Designing a minibinder against a DUF4440 domain-containing protein

The target is a DUF4440 domain-containing protein from the Parcubacteria group, possibly just one domain of it: MSIIFDFFFRKTEKDFVHFREKPASADEREIAAIIGEFTRDANSPPHDHAHDYFTTDARIRSIALGEASHTPEEVHALKRRLNISFGDMFLDDALISVDTNGTEAHVSGALTWGSGAFKKTSGRVFHLVRSERWRISAVDWYAL

The starting binder has 67 residues: SDEELLKDAGDMVEIIMAQVGRGTDDEDIVDDVVSKAPPSVRPRTRRIVKRIIREVREVLRELGEAN

Modelled complex:
């Protein structure tokens, strides 16, 4: 199953992130891959494994709602209990910015989420830090 | 169905999580989310929002007990 499933799944998988400019540097390509994994997981059925692309202390922060925040573990547990993928998540017009030291970065974009009557677009900023590899340290979302 | 509505309403779940995390009263969360839904699905949305609030509170309780 795994090799054949992986081949067909990968070959037919949708691209859920559209970058404003092609990632050029090694850092930008690694960051783009991480954002791609995040959005792909958001569009997939829930699973039991923790995701390595977050820092241990990562926060998902709702700036539009008075700075409430949650951990990725809390969001994942809820996704499992409700037995949902979070639906059609697409990040458009994504822009990667890496600091001059190559240790911090952010990705900004317009995230469209949901379908039908509940489809919404909001602003997202992914904050990333690099130690041995890049990881997401925070995701902020804003009303647009 | 409720499952289809849940799948389509991903950001509703995040909004509810944020409001519970802020300490917003359950009734106010329900009214706010339902008021933003199309009239044709408001009763169903109310039922779903109440379910999501219950699950959010249970997740926060379970993770708080584990830590």
């Amino acid at each position: 199953m795994s090799i054949i499933f992986d081949f067909f799944f990968r070959k037919t998988e949708k691209d859920f992130v559209h970058f404003r400019e092609k990632p050029a540097s090694a850092d930008e390509r690694e960051i783009a891959a991480i954002i791609g994994e995040f959005t792909r997981d958001a569009n997939s059925p829930p699973h039991d494994h923790a995701h390595d692309y977050f820092t241990t202390d990562a926060r998902i922060r709702s700036i539009a709602l008075g700075e409430a925040s949650h951990t990725p573990e809390e969001v994942h547990a809820l996704k499992r209990r409700l037995n949902i993928s979070f639906g059609d998540m697409f990040l458009d017009d994504a822009l990667i910015s890496v600091d001059t030291n190559g240790t911090e970065a952010h990705v900004s974009g317009a995230l469209t989420w949901g379908s039908g009557a509940f489809k919404k677009t909001s602003g997202r900023v992914f904050h990333l830090v690099r130690s041995e590899r890049w990881r997401i340290s925070a995701v902020d979302w804003y009303a647009l | 169905s409720d499952e289809e509505l849940l799948k389509d309403a991903g950001d509703m779940v995040e909004i509810i999580m944020a409001q519970v995390g802020r300490g917003t009263d359950d009734e106010d969360i329900v009214d706010d989310v339902v008021s933003k839904a199309p009239p044709s699905v408001r009763p169903r949305t109310r039922r779903i929002v109440k379910r999501i609030i219950r699950e959010v509170r249970e997740v926060l309780r379970e993770l708080g007990e584990a830590n």

The site on the target includes a helix carrying E74, V75, L78, R81 and L82, strand residues such as H70, W113 and W141, and loops around L65, F86 and S115 to F118. Every structure and binding effect here is a model prediction, so experiments could show something different. Each step substitutes binder residues in the best design so far.

Step 1 puts D11->A on the binder, and predicted binding goes up against the start. The starting design cannot be placed reliably on the target, whereas A11, in helix 2, settles against the target's W113 and K120. A small nonpolar group probably suits the tryptophan ring better than a carboxylate, which is costly to strip of water. A11 is carried forward.

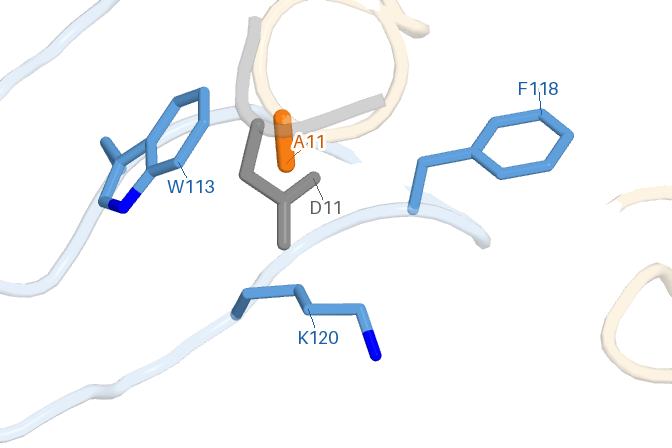
D11->A, with the old side chain in gray, the new one in orange, and target residues W113, F118 and K120 in blue. Each close-up shows one of several predicted models, with close polar atoms joined by dashes; the description keeps to bonds found in a majority of the models.

Step 2 is V59->Y, and its predicted effect on affinity is strongly detrimental. V59, in binder helix 4, nestles among E74, A77, L78 and R81 on the target's helix. With tyrosine there is no dependable binding mode, which suggests that the ring is too large for the space between the helices. Valine stays.

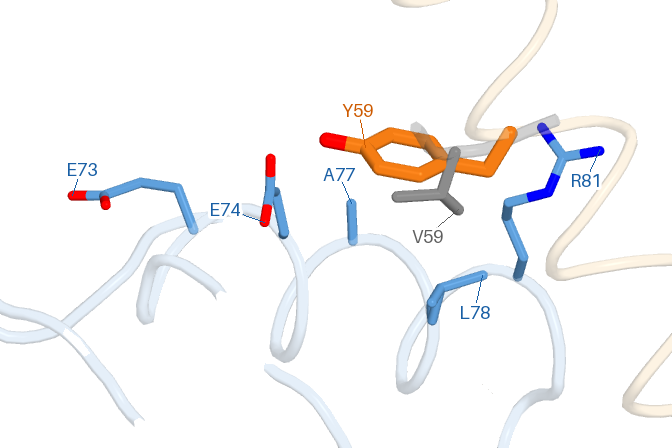
V59->Y beside target residues E74, A77, L78 and R81.

Step 3 is V13->F, which on this prediction would make binding weaker. V13 in helix 2 meets the target's L78, L82 and F86, and with phenylalanine the binder's placement becomes uncertain. Both side chains are hydrophobic, so size or shape is the likely problem. V13 is retained.

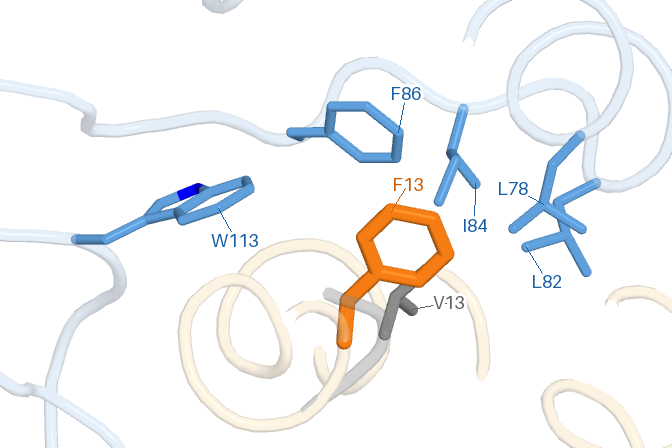
V13->F with target residues L78, L82, I84 and F86.

In step 4, benchmarked against the best design so far, the R22->K variant ranks about equally for predicted binding. Either side chain reaches from helix 2 to the target's L65. Both offer a long carbon stem with a positive tip, which may be why they are interchangeable here. The design keeps arginine.

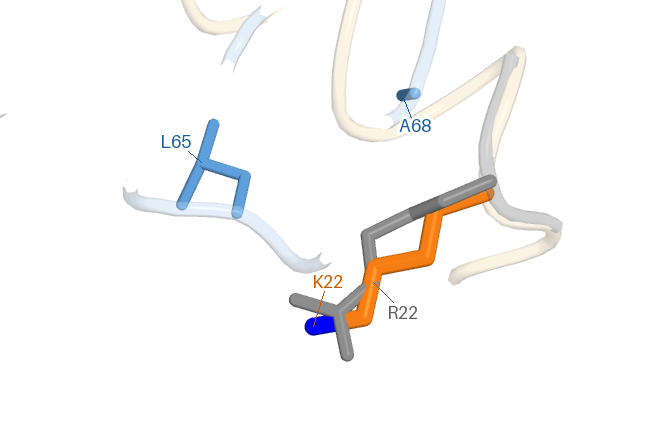
R22->K near target residues L65 and A68.

Step 5, K7->E, is likely a wash for modelled binding. K7 in helix 1 has no consistent partner on the target, and glutamate only grazes the target's N83, I84 and S85. The position seems too peripheral for a charge reversal to matter, and lysine stays.

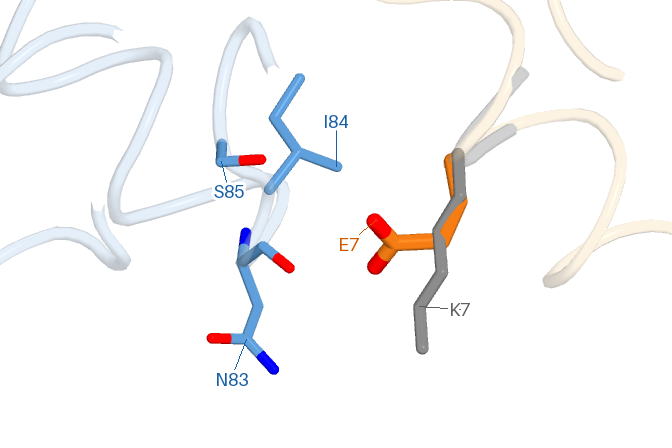
K7->E alongside target residues N83, I84 and S85.

Step 6 puts D8->E and E14->M on the binder, and predicted binding rises sharply. In helix 1, D8 hydrogen-bonds to the target's S115; E8 rests against that serine and makes a backbone-to-backbone hydrogen bond with it. In helix 2, E14 touches the target's W113 and forms a salt bridge with R124. M14 gives up the bridge and fits among the target's V75, F86, W113 and W141. Flexible, nonpolar methionine is a plausible match for this aromatic pocket, but the gain cannot be assigned to either substitution alone. Both are carried forward.

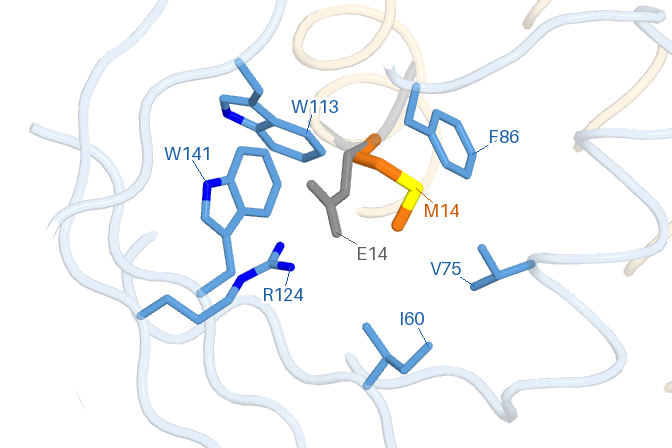
E14->M among target residues V75, F86, W113, R124 and W141.

Step 7 combines G10->Y and P38->W, and the expected effect on affinity is severely detrimental. G10 in helix 2 just brushes the target's F86 and W113, while P38, in a binder loop, lies against the target's A117. The variant has no convincing docked arrangement. Either large ring could crowd the interface or disturb the binder's backbone, and neither is kept.

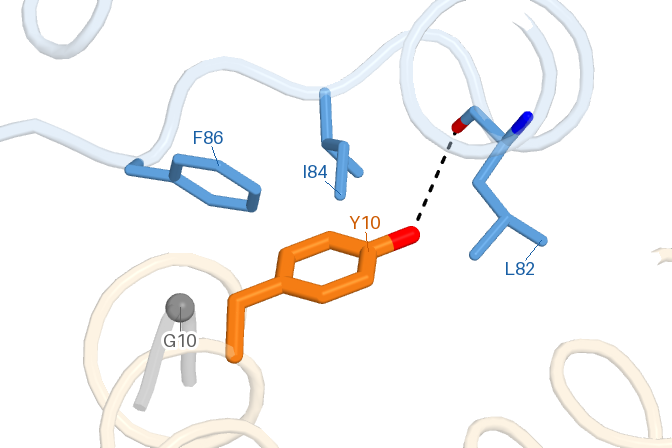
G10->Y with target residues L82, I84 and F86.

Step 8 is A18->D, which on this prediction would weaken binding. A18 in helix 2 sits against the target's L65, whereas aspartate contacts the target's A68 instead. Putting a charge beside these nonpolar residues, with no compensating salt bridge, is a reasonable explanation. Alanine stays.

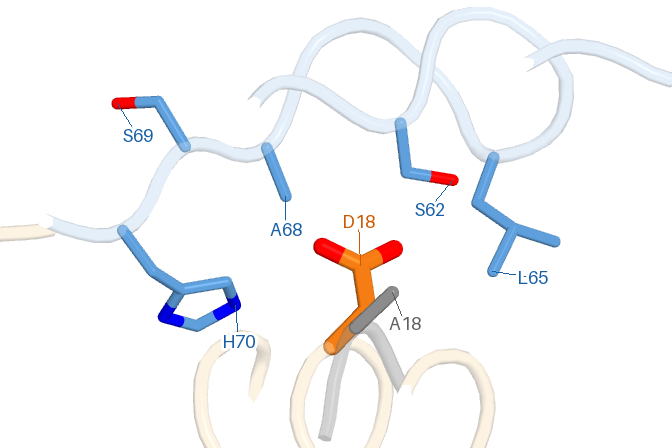
A18->D near target residues L65, A68 and H70.

In step 9, benchmarked against the best design so far, the variant with R51->L and E58->M ranks far lower for predicted binding. Both positions are in helix 4. R51 only skims the target's L82 and L51 makes no lasting contact, while position 58 touches the target's R81 before and after. These small differences do not explain so large a drop. The pair is discarded.

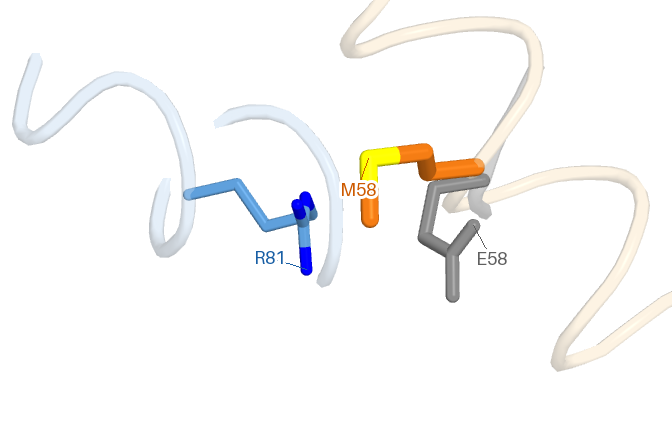
E58->M beside target residue R81.

Step 10, E8->I, is likely a major setback for computed binding. Isoleucine reaches the target's F118 but loses both the backbone hydrogen bond and the packing with S115. Elsewhere, binder L5 comes off target F118 and binder A11 comes off target K120. Isoleucine branches close to the backbone, so it may distort this stretch enough to unseat its neighbours. E8 is retained.

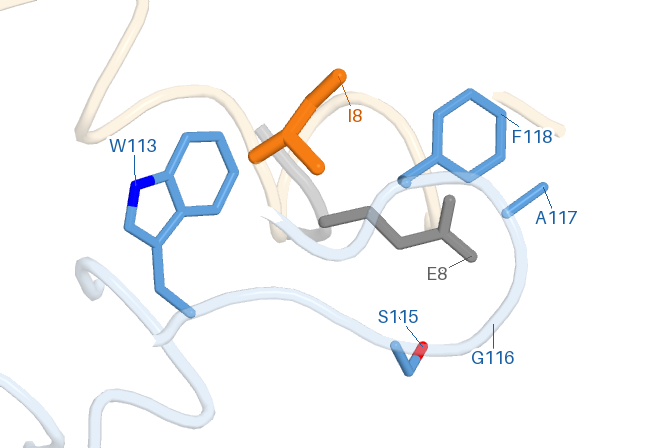
E8->I with target residues S115, G116, A117 and F118.

Step 11 puts L5->I on the binder, and predicted binding goes down. Both isomers contact the target's F118 from helix 1, so the contacts alone give no reason. Leucine may fit the ring more closely, or its stronger preference for helices may help. It stays in place.

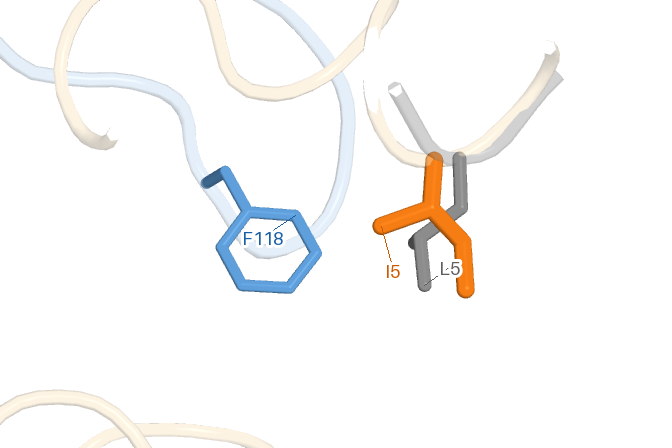
L5->I next to target residue F118.

Step 12 pairs V56->F with V59->R, and the modelled effect on affinity is heavily detrimental. In helix 4, V56 leans on the target's L78, and V59 on E74, A77, L78 and R81. With both enlarged, the complex has no well-defined arrangement. Crowding would agree with the tyrosine result at position 59, although either substitution could be responsible here. Both valines stay.

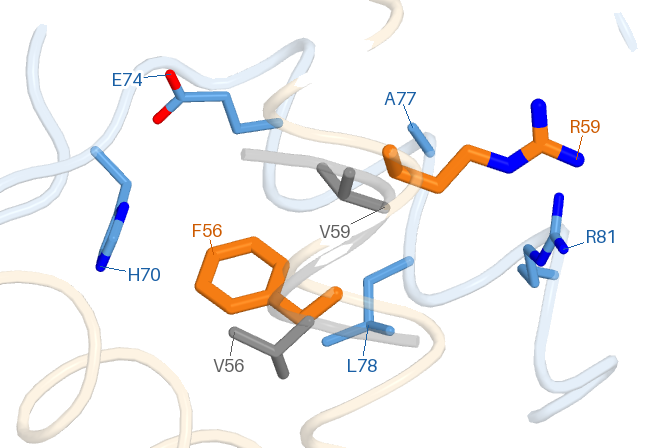
V56->F and V59->R with target residues E74, A77, L78 and R81.

Step 13 brings M17->H and A18->D, which on this prediction would make binding much weaker. M17 in helix 2 lies across the target's H70, E74, V75 and L78, with a backbone hydrogen bond to H70. Histidine keeps those neighbours but bonds to E74 instead. D18 has only glancing contact with the target's L65, A68 and H70, and binder E8 loses its backbone bond to target S115. Aspartate is already unfavorable alone, and the larger drop suggests that a polar ring at 17 adds a cost in this combination. Neither is kept.

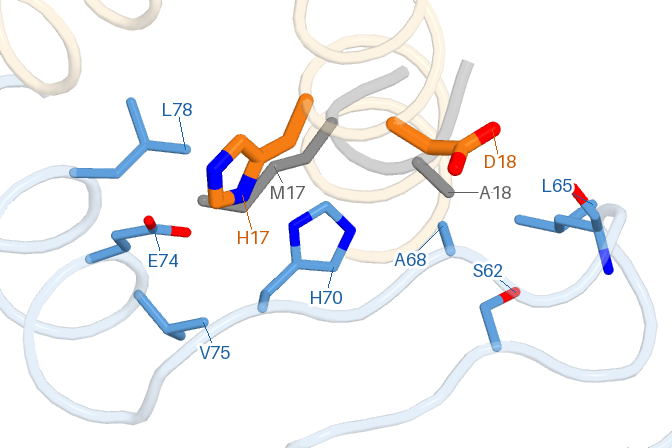
M17->H and A18->D with target residues L65, A68, H70, E74, V75 and L78.

In step 14, compared with the best design so far, the A11->L variant ranks lower for predicted binding. Leucine keeps alanine's contacts with the target's W113 and K120 and adds W141, but binder E55 no longer rests on target R81. The extra bulk may shift the binder, gaining contact at helix 2 at the expense of helix 4. A11 remains.

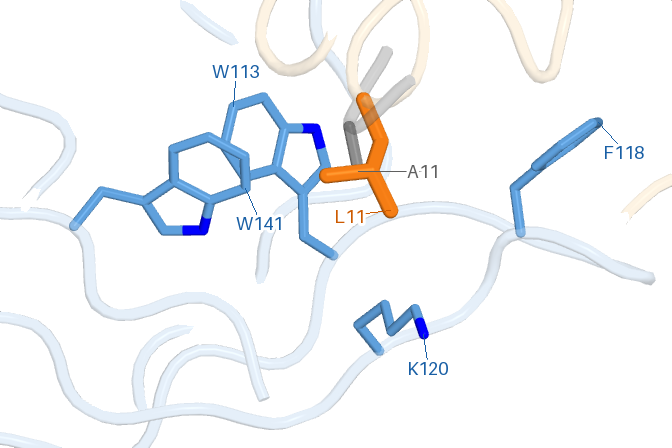
A11->L among target residues W113, K120 and W141.

Step 15, E8->A, is likely a setback for modelled binding. Alanine preserves the backbone hydrogen bond with the target's S115 but loses the packing against it. A longer side chain therefore seems to contribute something beyond that bond. The substitution is dropped.

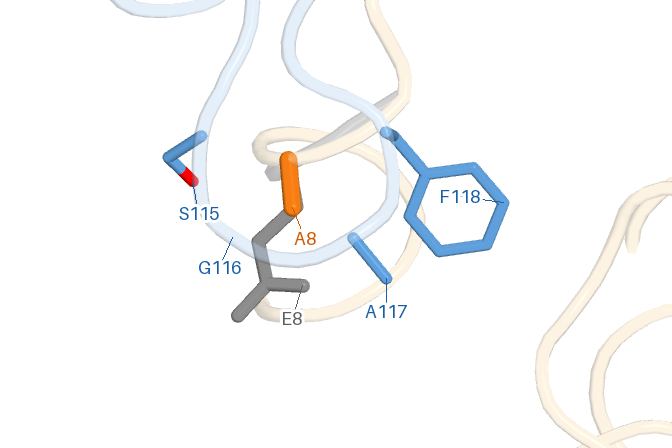
E8->A beside target residues S115, G116, A117 and F118.

Step 16 puts G10->P on the binder, and predicted binding goes up. Where glycine hardly reaches the target's F86 and W113, proline sits against both and against G114, although binder E8 loses its packing on target S115. Position 10 begins helix 2, where proline is usually well tolerated, so its ring probably fills a small gap while stiffening the backbone. P10 is carried forward.

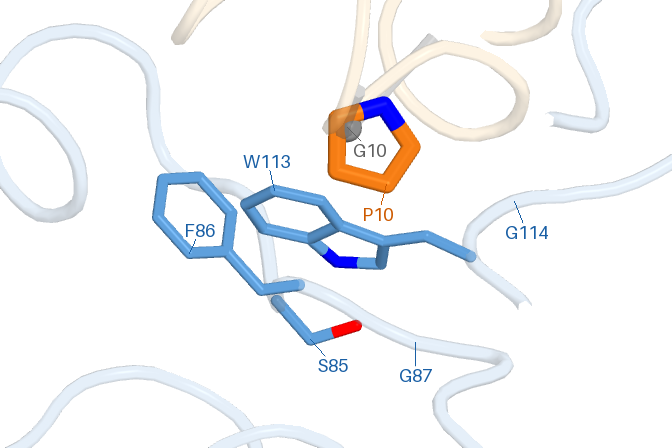
G10->P with target residues F86, W113 and G114.

Step 17 combines P10->T and L60->H, and the computed effect on affinity is strongly detrimental. Threonine contacts the target's I84 and F86, giving up W113 and G114. In helix 4, histidine keeps leucine's contact with the target's E74 and adds a hydrogen bond to it. Both substitutions put polar groups where nonpolar ones sat, and either could account for the loss. P10 and L60 stay.

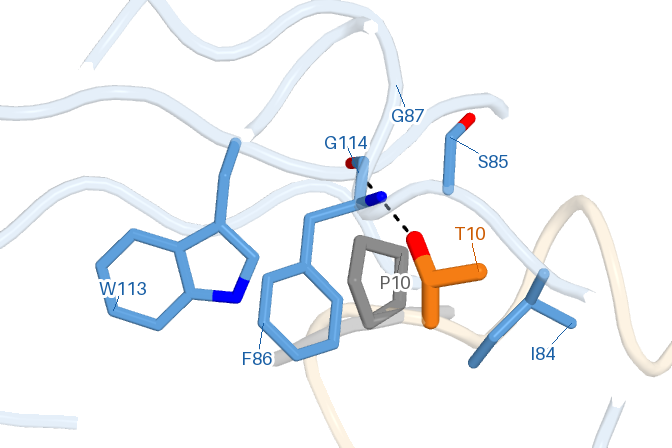
P10->T near target residues I84, F86, W113 and G114.

Step 18 is E8->M, which on this prediction would make binding stronger. By now E8 offers only the backbone hydrogen bond with the target's S115. Methionine keeps it and also lies along the target's S115, G116 and F118. A long, unbranched, nonpolar side chain appears able to cover this loop without upsetting the backbone pairing. M8 is carried forward.

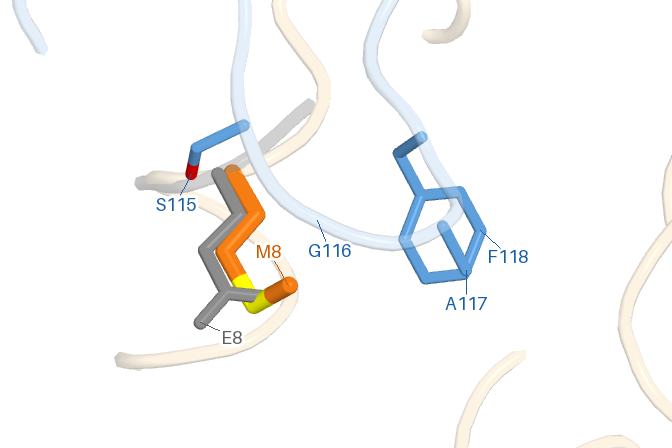
E8->M alongside target residues S115, G116 and F118.

In step 19, benchmarked against the best design so far, the R22->L variant ranks lower for predicted binding. Leucine keeps the contact with the target's L65 and adds A68, and binder V13 picks up target F86, so the contacts do not account for the decline. Since lysine is tolerated, a long, positively charged side chain may matter here. R22 stays.

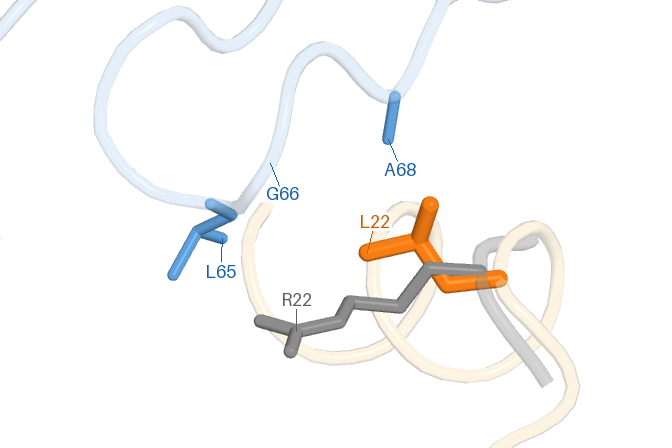
R22->L near target residues L65, G66 and A68.

The best design overall is the one from step 18, which differs from the start by D8->M, G10->P, D11->A and E14->M. It has a confidently modelled interface and is predicted to bind far better than the starting binder.

Its sequence is: SDEELLKMAPAMVMIIMAQVGRGTDDEDIVDDVVSKAPPSVRPRTRRIVKRIIREVREVLRELGEAN

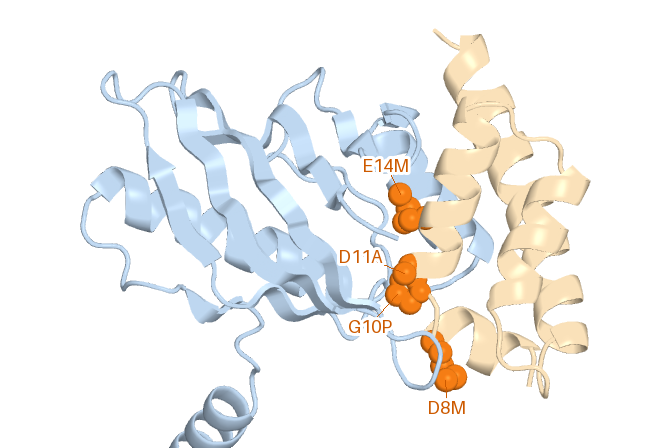
The final complex, with the target in pale blue, the binder in pale orange, and side chains that differ from the start as orange spheres.

For this target, the predictions favor a largely nonpolar face on binder helix 2, with each side chain sized to its spot. That means proline at 10 against the target's F86, W113 and G114, a small alanine at 11 against W113 and K120, and a compact valine at 13 beside L78 and L82. The favored design also has methionine at 14 in the target's aromatic pocket and at 17 across H70 and the target's helix, though neither position is varied alone. Near the target's L65, the preference is for alanine at binder position 18 and arginine or lysine at 22.

On either side of that core, the predictions favor two supporting patches. Binder helix 1 holds the target's S115 to F118 loop with leucine at 5 and a long, unbranched residue at 8, methionine being the best tried, with the backbone hydrogen bond to S115 intact. Binder helix 4 lays V56, V59 and L60 along the target's helix, while binder E55 and E62 form salt bridges with target R81.

The predictions argue against aromatic bulk at binder positions 13 and 59, leucine at 11 or 22, isoleucine at 5 or 8, and aspartate at 11 or 18. They favor added contact mainly where it fills available space and leaves the rest of the binder seated.